Designing an Antibody Fv Against a Halobacterial Output Domain-Containing Protein

The most distinctive residue of this site is an arginine on a target helix, a positive charge in a neighborhood that is otherwise rich in acidic side chains. The target is the halobacterial output domain-containing protein of Salinadaptatus halalkaliphilus, and the binder is an antibody Fv with a heavy and a light chain. No laboratory binding measurement stands behind anything below: every structure is modelled and every effect is predicted, so whether any of these designs binds is unknown.

Target sequence: MSDPTESQSHTTTRPISERVIRAVASHEGRDPLDLEPPLYDAINPESLDALFKQDTVDGRLTFEWQGYRIDVTADGSVDLTKR

Starting design, heavy and light chains: VH: QVKLVQSGAEVKKPGASVKVSCKASGYTYGYYSTAWVRQAPGQGLEWIGEIYHFDGETNYAQKFQGRATMTADTSTSTVYMELSSLRSEDTAVYYCAREDIYRYGEFVWGQGTTVTVSS VL: DIQMTQSPSSLSASVGDRVTITCQASQDIDNYLNWYQQKPGKAPKLLIYYGKRLSSGVPSRFSGSGSGTDYTFTISSLQPEDIATYYCQQDDDDPSTFGGGTKVEIK

The two are predicted to dock like this:
Amino acid sequence: MSDPTESQSHTTTRPISERVIRAVASHEGRDPLDLEPPLYDAINPESLDALFKQDTVDGRLTFEWQGYRIDVTADGSVDLTKR
Amino acid sequence: QVKLVQSGAEVKKPGASVKVSCKASGYTYGYYSTAWVRQAPGQGLEWIGEIYHFDGETNYAQKFQGRATMTADTSTSTVYMELSSLRSEDTAVYYCAREDIYRYGEFVWGQGTTVTVSS
Amino acid sequence: DIQMTQSPSSLSASVGDRVTITCQASQDIDNYLNWYQQKPGKAPKLLIYYGKRLSSGVPSRFSGSGSGTDYTFTISSLQPEDIATYYCQQDDDDPSTFGGGTKVEIK
């Protein structure tokens, strides 16, 4: 049984939007391409990826997608809470 | 269809640098990353690194850290890879491969650039 | 770094034979595994992505399966045009890494 909260620490150059997609797909046990509705319906992925590039951004962003509350922090961590 | 067109073959001496270009031709709109992969004669594929076009972030295999430099010029749809301090074992065909992050499964490869390093 | 062990390094088979190639990753790669075909003198061509998804325009005789650390690539009925070297690649963790390749020949 999966923990309803799941976190991934940032250790890669992979964009935050891609990390969100992969985290949800992994938690659902689904192909990333089969996630509907697409991430674009919940949040602009380019804007999400740009948000945490500057050192001066104190960042915690929360949004809902795929039945999850998704929390993204400035260090690139992605936390999923099943809703 | 989009094609990636790479710069022409290079012959270099040990200790020199080489800069290979990879230009997308045709309509290219999207959210991209480009990887560089090389193949020495008779050998397998070796991943060098990648660059994310939107922010210029790079990731290099440890073997190439400090020698490889990748840049992207989105205004010309061109990515560059420079390899410095060349050695004979750097003789290989160098490929660029571009992925559209949102159109998963859409990978495009360049034709390859032969780099020969010889005394 | 994730190491990819690809087997066999070469094989010979007859037209119509079923061909199976395997890759084992040194850690779970969560299905982020690609299969490429490379013909002599040509760039690699993506056949399979995400462990099992067929790339556009790729014949259905090619397939991928597996999960976790163990992945399998299958040609259900080998054709003469399938003479090539095949590579797996993990794209789960940085740096991305390739298997050593499998050279497929016709008897």

Residues are numbered sequentially along each chain, not by an antibody scheme. The arginine is target Arg22. In the starting model, light Asp91 forms a salt bridge with it and light Tyr32 packs against it and target Pro32. Nearby, light Arg53 pairs with target Asp31 and Asp34. On the other side, heavy Tyr31 reaches target Glu46 and Asp49, while heavy Tyr52 and Phe54 lie on target Pro15. Each round alters the best design so far, and its changes are kept only if the round is predicted to improve on that design.

1. The first round makes two changes, heavy D55A and light D92Y. Heavy Asp55, in CDR-H2, packs against target Lys53; light Asp92, in CDR-L3, hydrogen-bonds through its backbone to target Arg14. The affinity annotation predicted for the pair is no departure from the best design so far, so neither change is kept. Heavy Ala55 now only grazes Lys53, while light Tyr92 keeps the backbone bond to Arg14 and adds one to Arg22. Because that bond comes from the backbone, it probably depends little on which side chain is present.

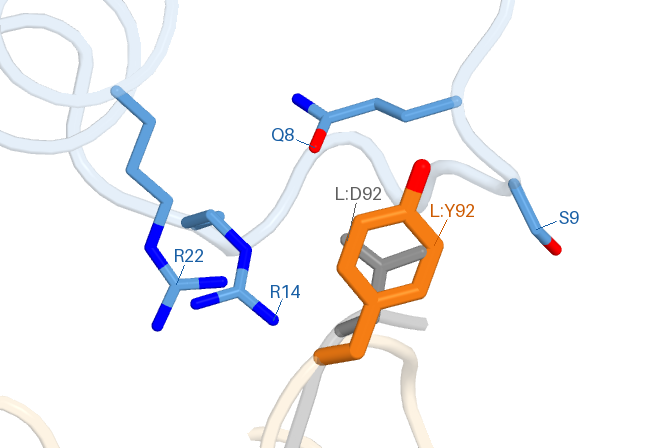
Light D92Y beside target Arg14 and Arg22, with the old side chain in gray, the new one in orange and the target's residues in blue. Here and below, any dashes link polar atoms that lie close in one sampled model; only those that persist from model to model count as bonds in the text.

2. The second round combines heavy S33Y, heavy E57L and light Y49K. Heavy Ser33, in CDR-H1, has no steady target contact, and heavy Glu57, in CDR-H2, merely brushes target Thr13. Light Tyr49, a framework residue, packs on target Leu33. The predicted affinity class is improved, and all three changes are carried forward. Heavy Leu57 now packs on Pro15, a match of two nonpolar surfaces that may contribute. Heavy Tyr33 and light Lys49 make no steady contact, but light Arg53 now covers Leu33 and heavy Tyr52 gains a hydrogen bond to target Glu18. The round cannot say which change matters most.

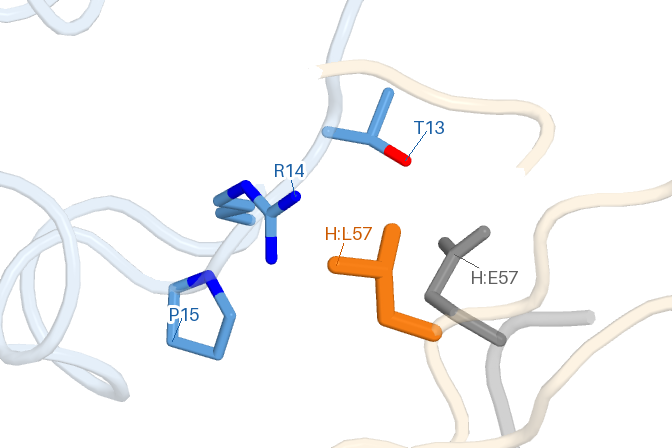
Heavy E57L beside target Thr13, Arg14 and Pro15.

3. The third round tests heavy F54D, heavy Y104H and light R53K. Heavy Phe54 packs on target Glu46, and heavy Tyr104, in CDR-H3, packs on Pro32 and Leu33. Light Arg53, in CDR-L2, touches Asp31 and Leu33 and forms salt bridges with Asp31 and Asp34. The binding outlook is likely negative, with a large predicted loss, and the changes are dropped. The model settles on no reliable placement, so new contacts cannot be read. One plausible contributor is heavy Asp54, which would bring a negative charge toward the negative Glu46, though the three changes are not separated.

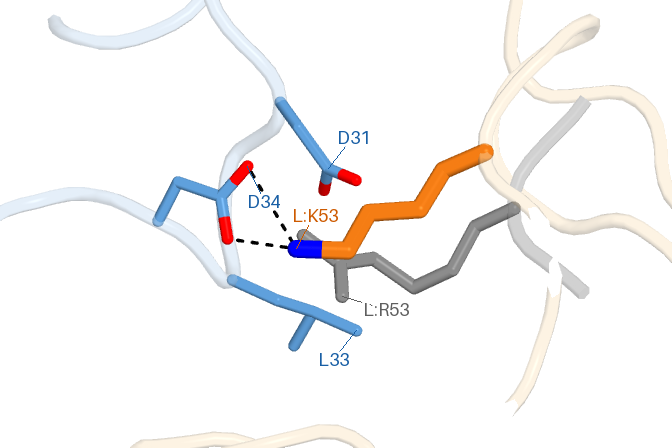
Light R53K beside target Asp31, Leu33 and Asp34.

4. The fourth round brings together heavy Y52K, heavy R103L and light D93N. Heavy Tyr52 packs on Pro15 and hydrogen-bonds to Glu18. Heavy Arg103 scarcely meets Leu33, and light Asp93 scarcely meets Arg14. With these changes applied, contact with the target should weaken, a plain predicted decline, and none is kept. Heavy Lys52 now rests on Thr13, having left both Pro15 and Glu18, and heavy Asp55 lets go of Lys53. Heavy Leu103 finds no steady partner, and light Asn93 is as marginal as its predecessor. A charged lysine is probably a poorer partner for nonpolar Pro15 than an aromatic tyrosine.

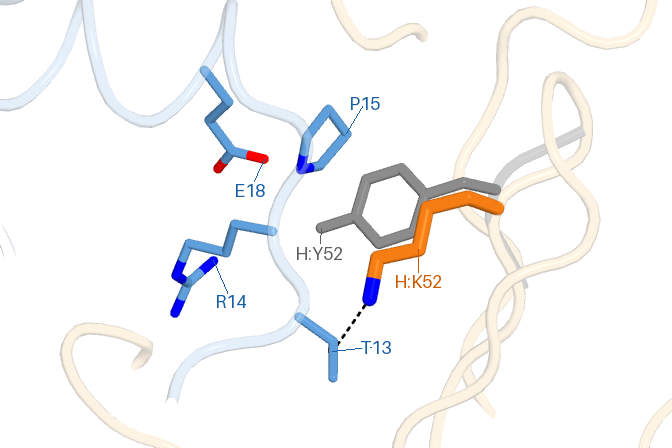
Heavy Y52K beside target Thr13, Arg14, Pro15 and Glu18.

5. The fifth round pairs heavy Y52D with heavy Y102L. Heavy Tyr52 has the Pro15 and Glu18 contacts just described; heavy Tyr102, in CDR-H3, packs on target Tyr40 and Pro45. The affinity annotation is a large predicted decline from the best design so far, and both changes are discarded. The modelled complex is too uncertain to show where the new side chains go. Placing aspartate where tyrosine meets Glu18 would set two negative charges near each other, which may be part of the cause, but Y102L is not tested apart from it.

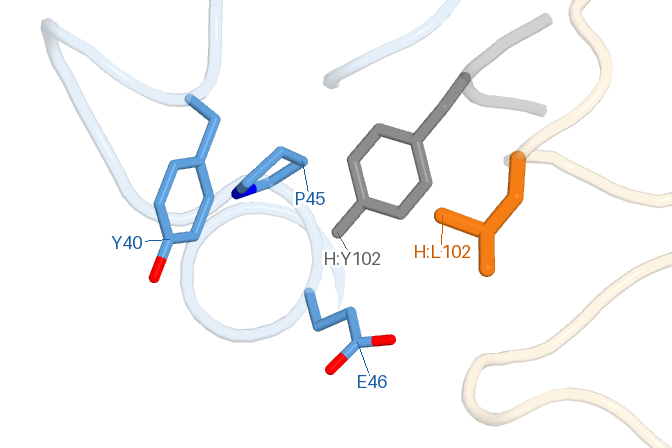
Heavy Y102L beside target Tyr40, Pro45 and Glu46.

6. The sixth round applies heavy N59T and light Y32D. Heavy Asn59, in CDR-H2, hydrogen-bonds to Thr13. Light Tyr32, in CDR-L1, packs on Arg22 and Pro32. The predicted affinity class is severely compromised, and neither change is kept. Again the binder has no dependable position, so no contacts replace the old ones. Aspartate could in principle attract Arg22, but it is smaller than tyrosine and has no aromatic ring to lay on Pro32, which may help explain the loss.

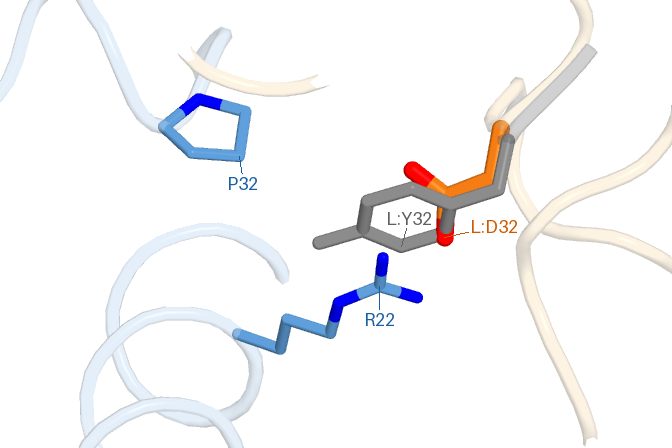
Light Y32D, laid onto the earlier design's pose, beside target Arg22 and Pro32.

7. The seventh round joins light R53L and light D93H. Light Arg53 holds Asp31 and Asp34 by salt bridges and also packs on Leu33; light Asp93 makes only marginal contact with Arg14. The binding outlook is likely negative, by a large predicted margin, so both changes are set aside. No trustworthy arrangement of the new residues emerges. Leucine has no charge with which to answer the two aspartates, a likely contributor, although D93H accompanies it.

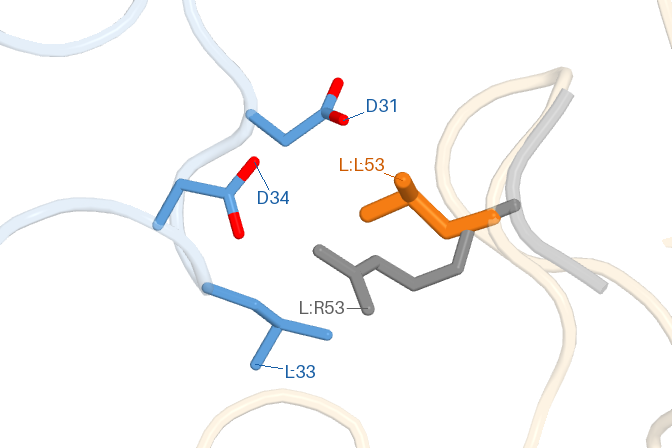
Light R53L beside target Asp31, Leu33 and Asp34.

8. The eighth round makes three heavy-chain changes, Y52D, N59L and Y104N. Tyr52 contacts Pro15 and Glu18, Asn59 hydrogen-bonds to Thr13, and Tyr104 packs on Pro32 and Leu33. With these changes, contact with the target should weaken greatly, according to the prediction, and the best design so far stands. The model cannot place the variant with any assurance. Aspartate near Glu18 again offers like charges as a possible reason, but the other two changes may share in the loss.

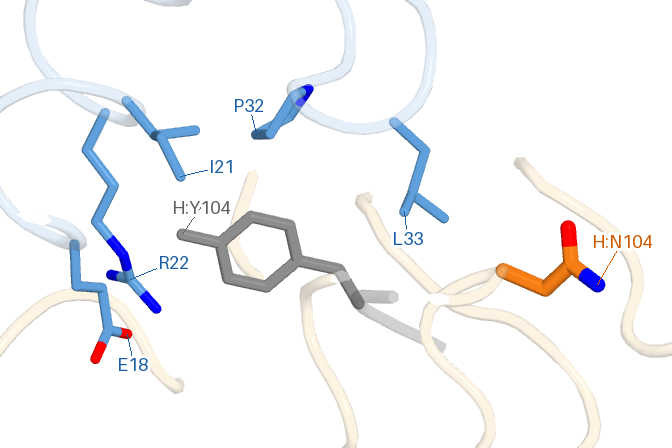
Heavy Y104N, laid onto the earlier design's pose, beside target Glu18, Ile21, Arg22, Pro32 and Leu33.

9. The ninth round alters heavy F54L, heavy Y104S and light D91S. Heavy Phe54 packs on Glu46, and heavy Tyr104 on Pro32 and Leu33. Light Asp91, in CDR-L3, makes backbone hydrogen bonds and salt bridges to Arg14 and Arg22. The predicted affinity annotation is no departure from the best design so far, and the changes are not adopted. The pose shifts. Heavy Leu54 has no steady contact and heavy Ser104 just reaches Leu33. Light Ser91 is uncharged, so its salt bridges go, but the backbone bonds to both arginines remain. The contacts do not explain why so much is lost at so little predicted cost.

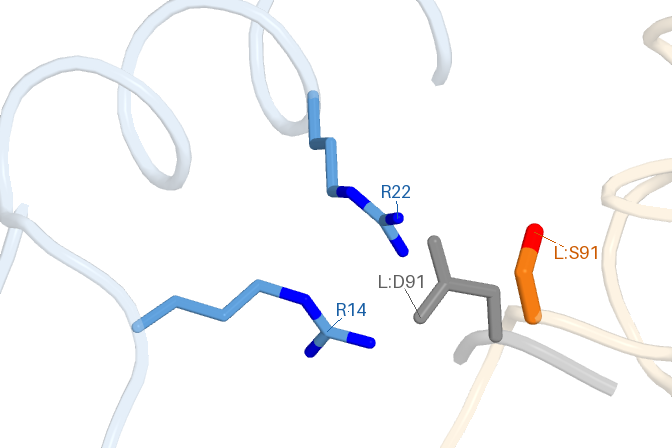
Light D91S beside target Arg14 and Arg22.

10. The tenth round introduces heavy Y52M, heavy G105F and light D94H. Heavy Tyr52 still bridges Pro15 and Glu18, heavy Gly105 lies at the edge of Leu33, and light Asp94 makes slight contact with His10, Thr13 and Arg14. The predicted affinity class is unaltered, and the changes are left behind. Heavy Met52 keeps Pro15 but loses the hydrogen bond to Glu18, and heavy Phe105 finds no steady contact. Light His94 packs on Thr13 and Arg14 and hydrogen-bonds to Thr13. Methionine's nonpolar side chain suits Pro15, which may be why this replacement is tolerated.

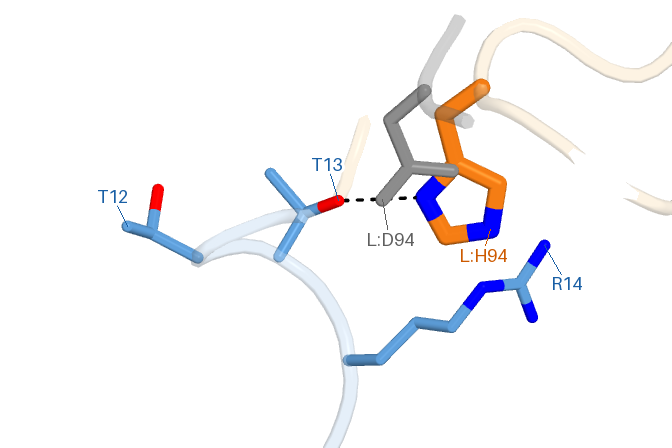
Light D94H beside target Thr12, Thr13 and Arg14.

11. The eleventh round returns to heavy D55A, now with heavy D100E. Asp55 packs on Lys53, while Asp100, in CDR-H3, has no steady target contact. The binding outlook is likely positive, a plain predicted gain, and both changes join the best design so far. The pose shifts, Ala55 settles on Pro15, and Leu57 reaches Arg14 as well. Glu100 still touches nothing steadily. Alanine's small nonpolar side chain is compatible with Pro15, a possible reason, yet D55A gave no predicted gain in its earlier setting, and D100E is not isolated here.

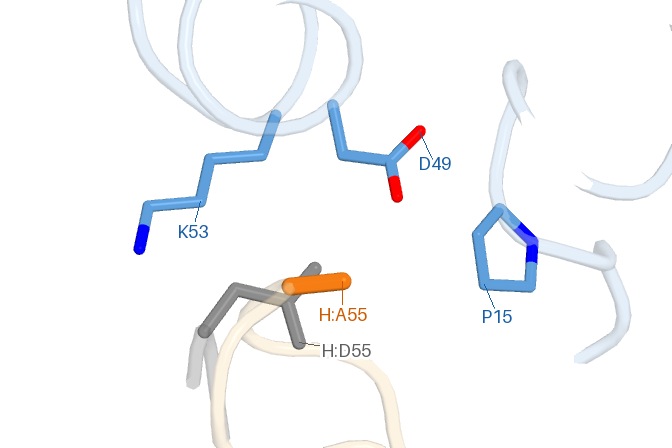
Heavy D55A beside target Pro15, Asp49 and Lys53.

12. The twelfth round combines heavy Y31L, light Y32R and light D92V. Heavy Tyr31, in CDR-H1, packs on Glu46 and Asp49 and hydrogen-bonds to Asp49. Light Tyr32 covers Arg22 and Pro32, and light Asp92 holds Arg14 through its backbone. With these changes, contact with the target should weaken greatly, as predicted, and all three are rejected. No firm pose remains from which to read contacts. Light Arg32 would bring positive charge toward Arg22, a plausible source of repulsion, but the other changes could also contribute.

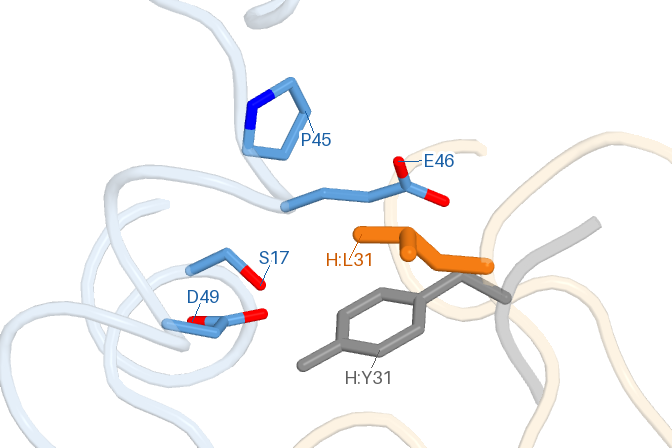
Heavy Y31L beside target Ser17, Pro45, Glu46 and Asp49.

13. The thirteenth round tests heavy Y52F with light Y32V. Heavy Tyr52 packs on Pro15 and hydrogen-bonds to Glu18; light Tyr32 packs on Arg22 and Pro32. The affinity annotation is a large predicted decline from the best design so far, and neither change is kept. The placement is too doubtful to show new contacts. Phenylalanine cannot make tyrosine's hydrogen bond, but methionine lost that same bond without a predicted penalty. Valine's smaller, nonaromatic surface at light position 32 is therefore the likelier contributor, though this is not proven.

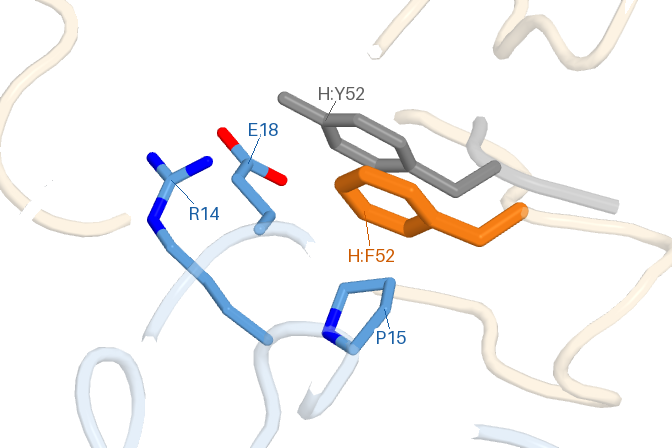
Heavy Y52F beside target Arg14, Pro15 and Glu18.

14. The fourteenth round changes light R53K and light D91N. Light Arg53 forms salt bridges with Asp31 and Asp34 and packs on Leu33; light Asp91 has backbone bonds and salt bridges to Arg14 and Arg22. The predicted affinity class is compromised, a plain decline, and the changes are dropped. Light Lys53 keeps Leu33 and Asp34 but loses Asp31. Light Asn91 keeps the backbone bonds without the salt bridges. On the heavy chain, Ala55 leaves Pro15, and Asn59 and Tyr102 lose hydrogen bonds to Thr13 and Ser17. Reduced charge pairing may contribute, but the two changes cannot be ranked.

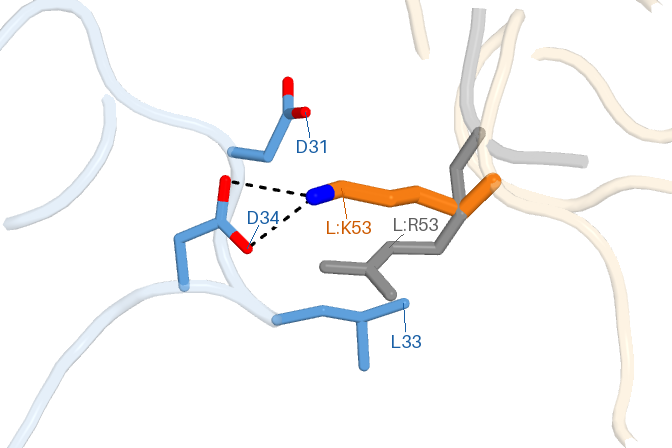
Light R53K beside target Asp31, Leu33 and Asp34.

15. The fifteenth round makes heavy Y102E and light D94Y. Heavy Tyr102 hydrogen-bonds to Ser17 and packs on Ser17, Ile21 and Pro45; light Asp94 has no steady contact. The binding outlook is likely positive, a plain predicted gain, and both changes are kept. The pose shifts. Heavy Glu102 packs on Ile21, Pro38 and Leu39, and its side chain hydrogen-bonds to the backbone of Leu39 and Tyr40. Light Tyr94 packs on Thr13 and Arg14. Heavy Tyr31 adds Pro45, while Asn59 loses its bond to Thr13. The new polar and aromatic contacts plausibly outweigh the losses, but the round does not divide the credit.

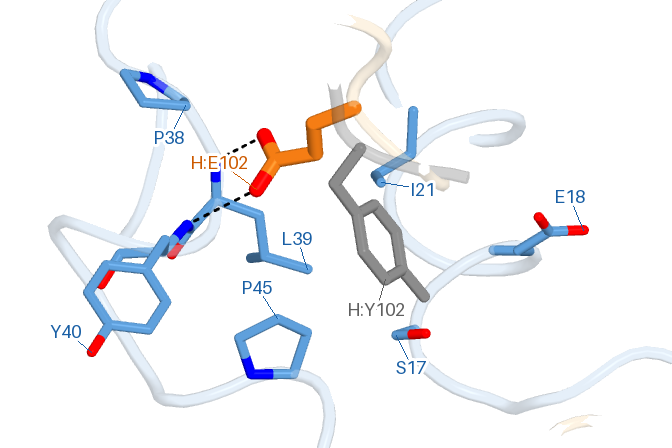
Heavy Y102E beside target Ser17, Glu18, Ile21, Pro38, Leu39, Tyr40 and Pro45.

The best design overall is the product of the fifteenth round. It carries heavy S33Y, D55A, E57L, D100E and Y102E with light Y49K and D94Y, and is predicted to be far better than the start, on an interface modelled with moderate confidence.

Final design, heavy and light chains: VH: QVKLVQSGAEVKKPGASVKVSCKASGYTYGYYYTAWVRQAPGQGLEWIGEIYHFAGLTNYAQKFQGRATMTADTSTSTVYMELSSLRSEDTAVYYCAREEIERYGEFVWGQGTTVTVSS VL: DIQMTQSPSSLSASVGDRVTITCQASQDIDNYLNWYQQKPGKAPKLLIKYGKRLSSGVPSRFSGSGSGTDYTFTISSLQPEDIATYYCQQDDDYPSTFGGGTKVEIK

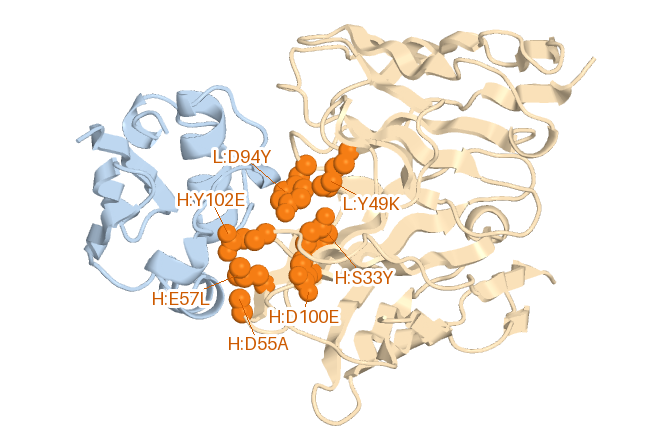
The whole final complex, with the target in pale blue, the binder in pale orange and the side chains that differ from the start as orange spheres.

What does this target want from a binder? The predictions favor an aromatic residue at light position 32, against Arg22 and Pro32: aspartate, arginine and valine all accompany large losses there, though never alone. They favor arginine at light position 53, facing Asp31 and Asp34, since lysine and leucine appear only in declining rounds. At heavy position 52, tyrosine serves Pro15 and Glu18 well; methionine is tolerated, lysine accompanies a decline, and aspartate is best avoided beside Glu18. Phenylalanine's failure there is clouded by its partner change. Heavy Tyr31 is worth keeping for Glu46 and Asp49, on the evidence of one mixed round.

Elsewhere, small or nonpolar residues at heavy positions 55 and 57 suit the area around Pro15, and glutamate at heavy position 102 can reach the backbone of Leu39 and Tyr40. An aromatic residue at light position 94 can cover Thr13 and Arg14. Light position 91 tolerates serine in one round, perhaps helped by its backbone bonds, so its acidic side chain looks useful rather than essential. Above all, the predictions advise against adding negative charge near Glu18 and Glu46, or giving up the positive charge that answers Asp31 and Asp34.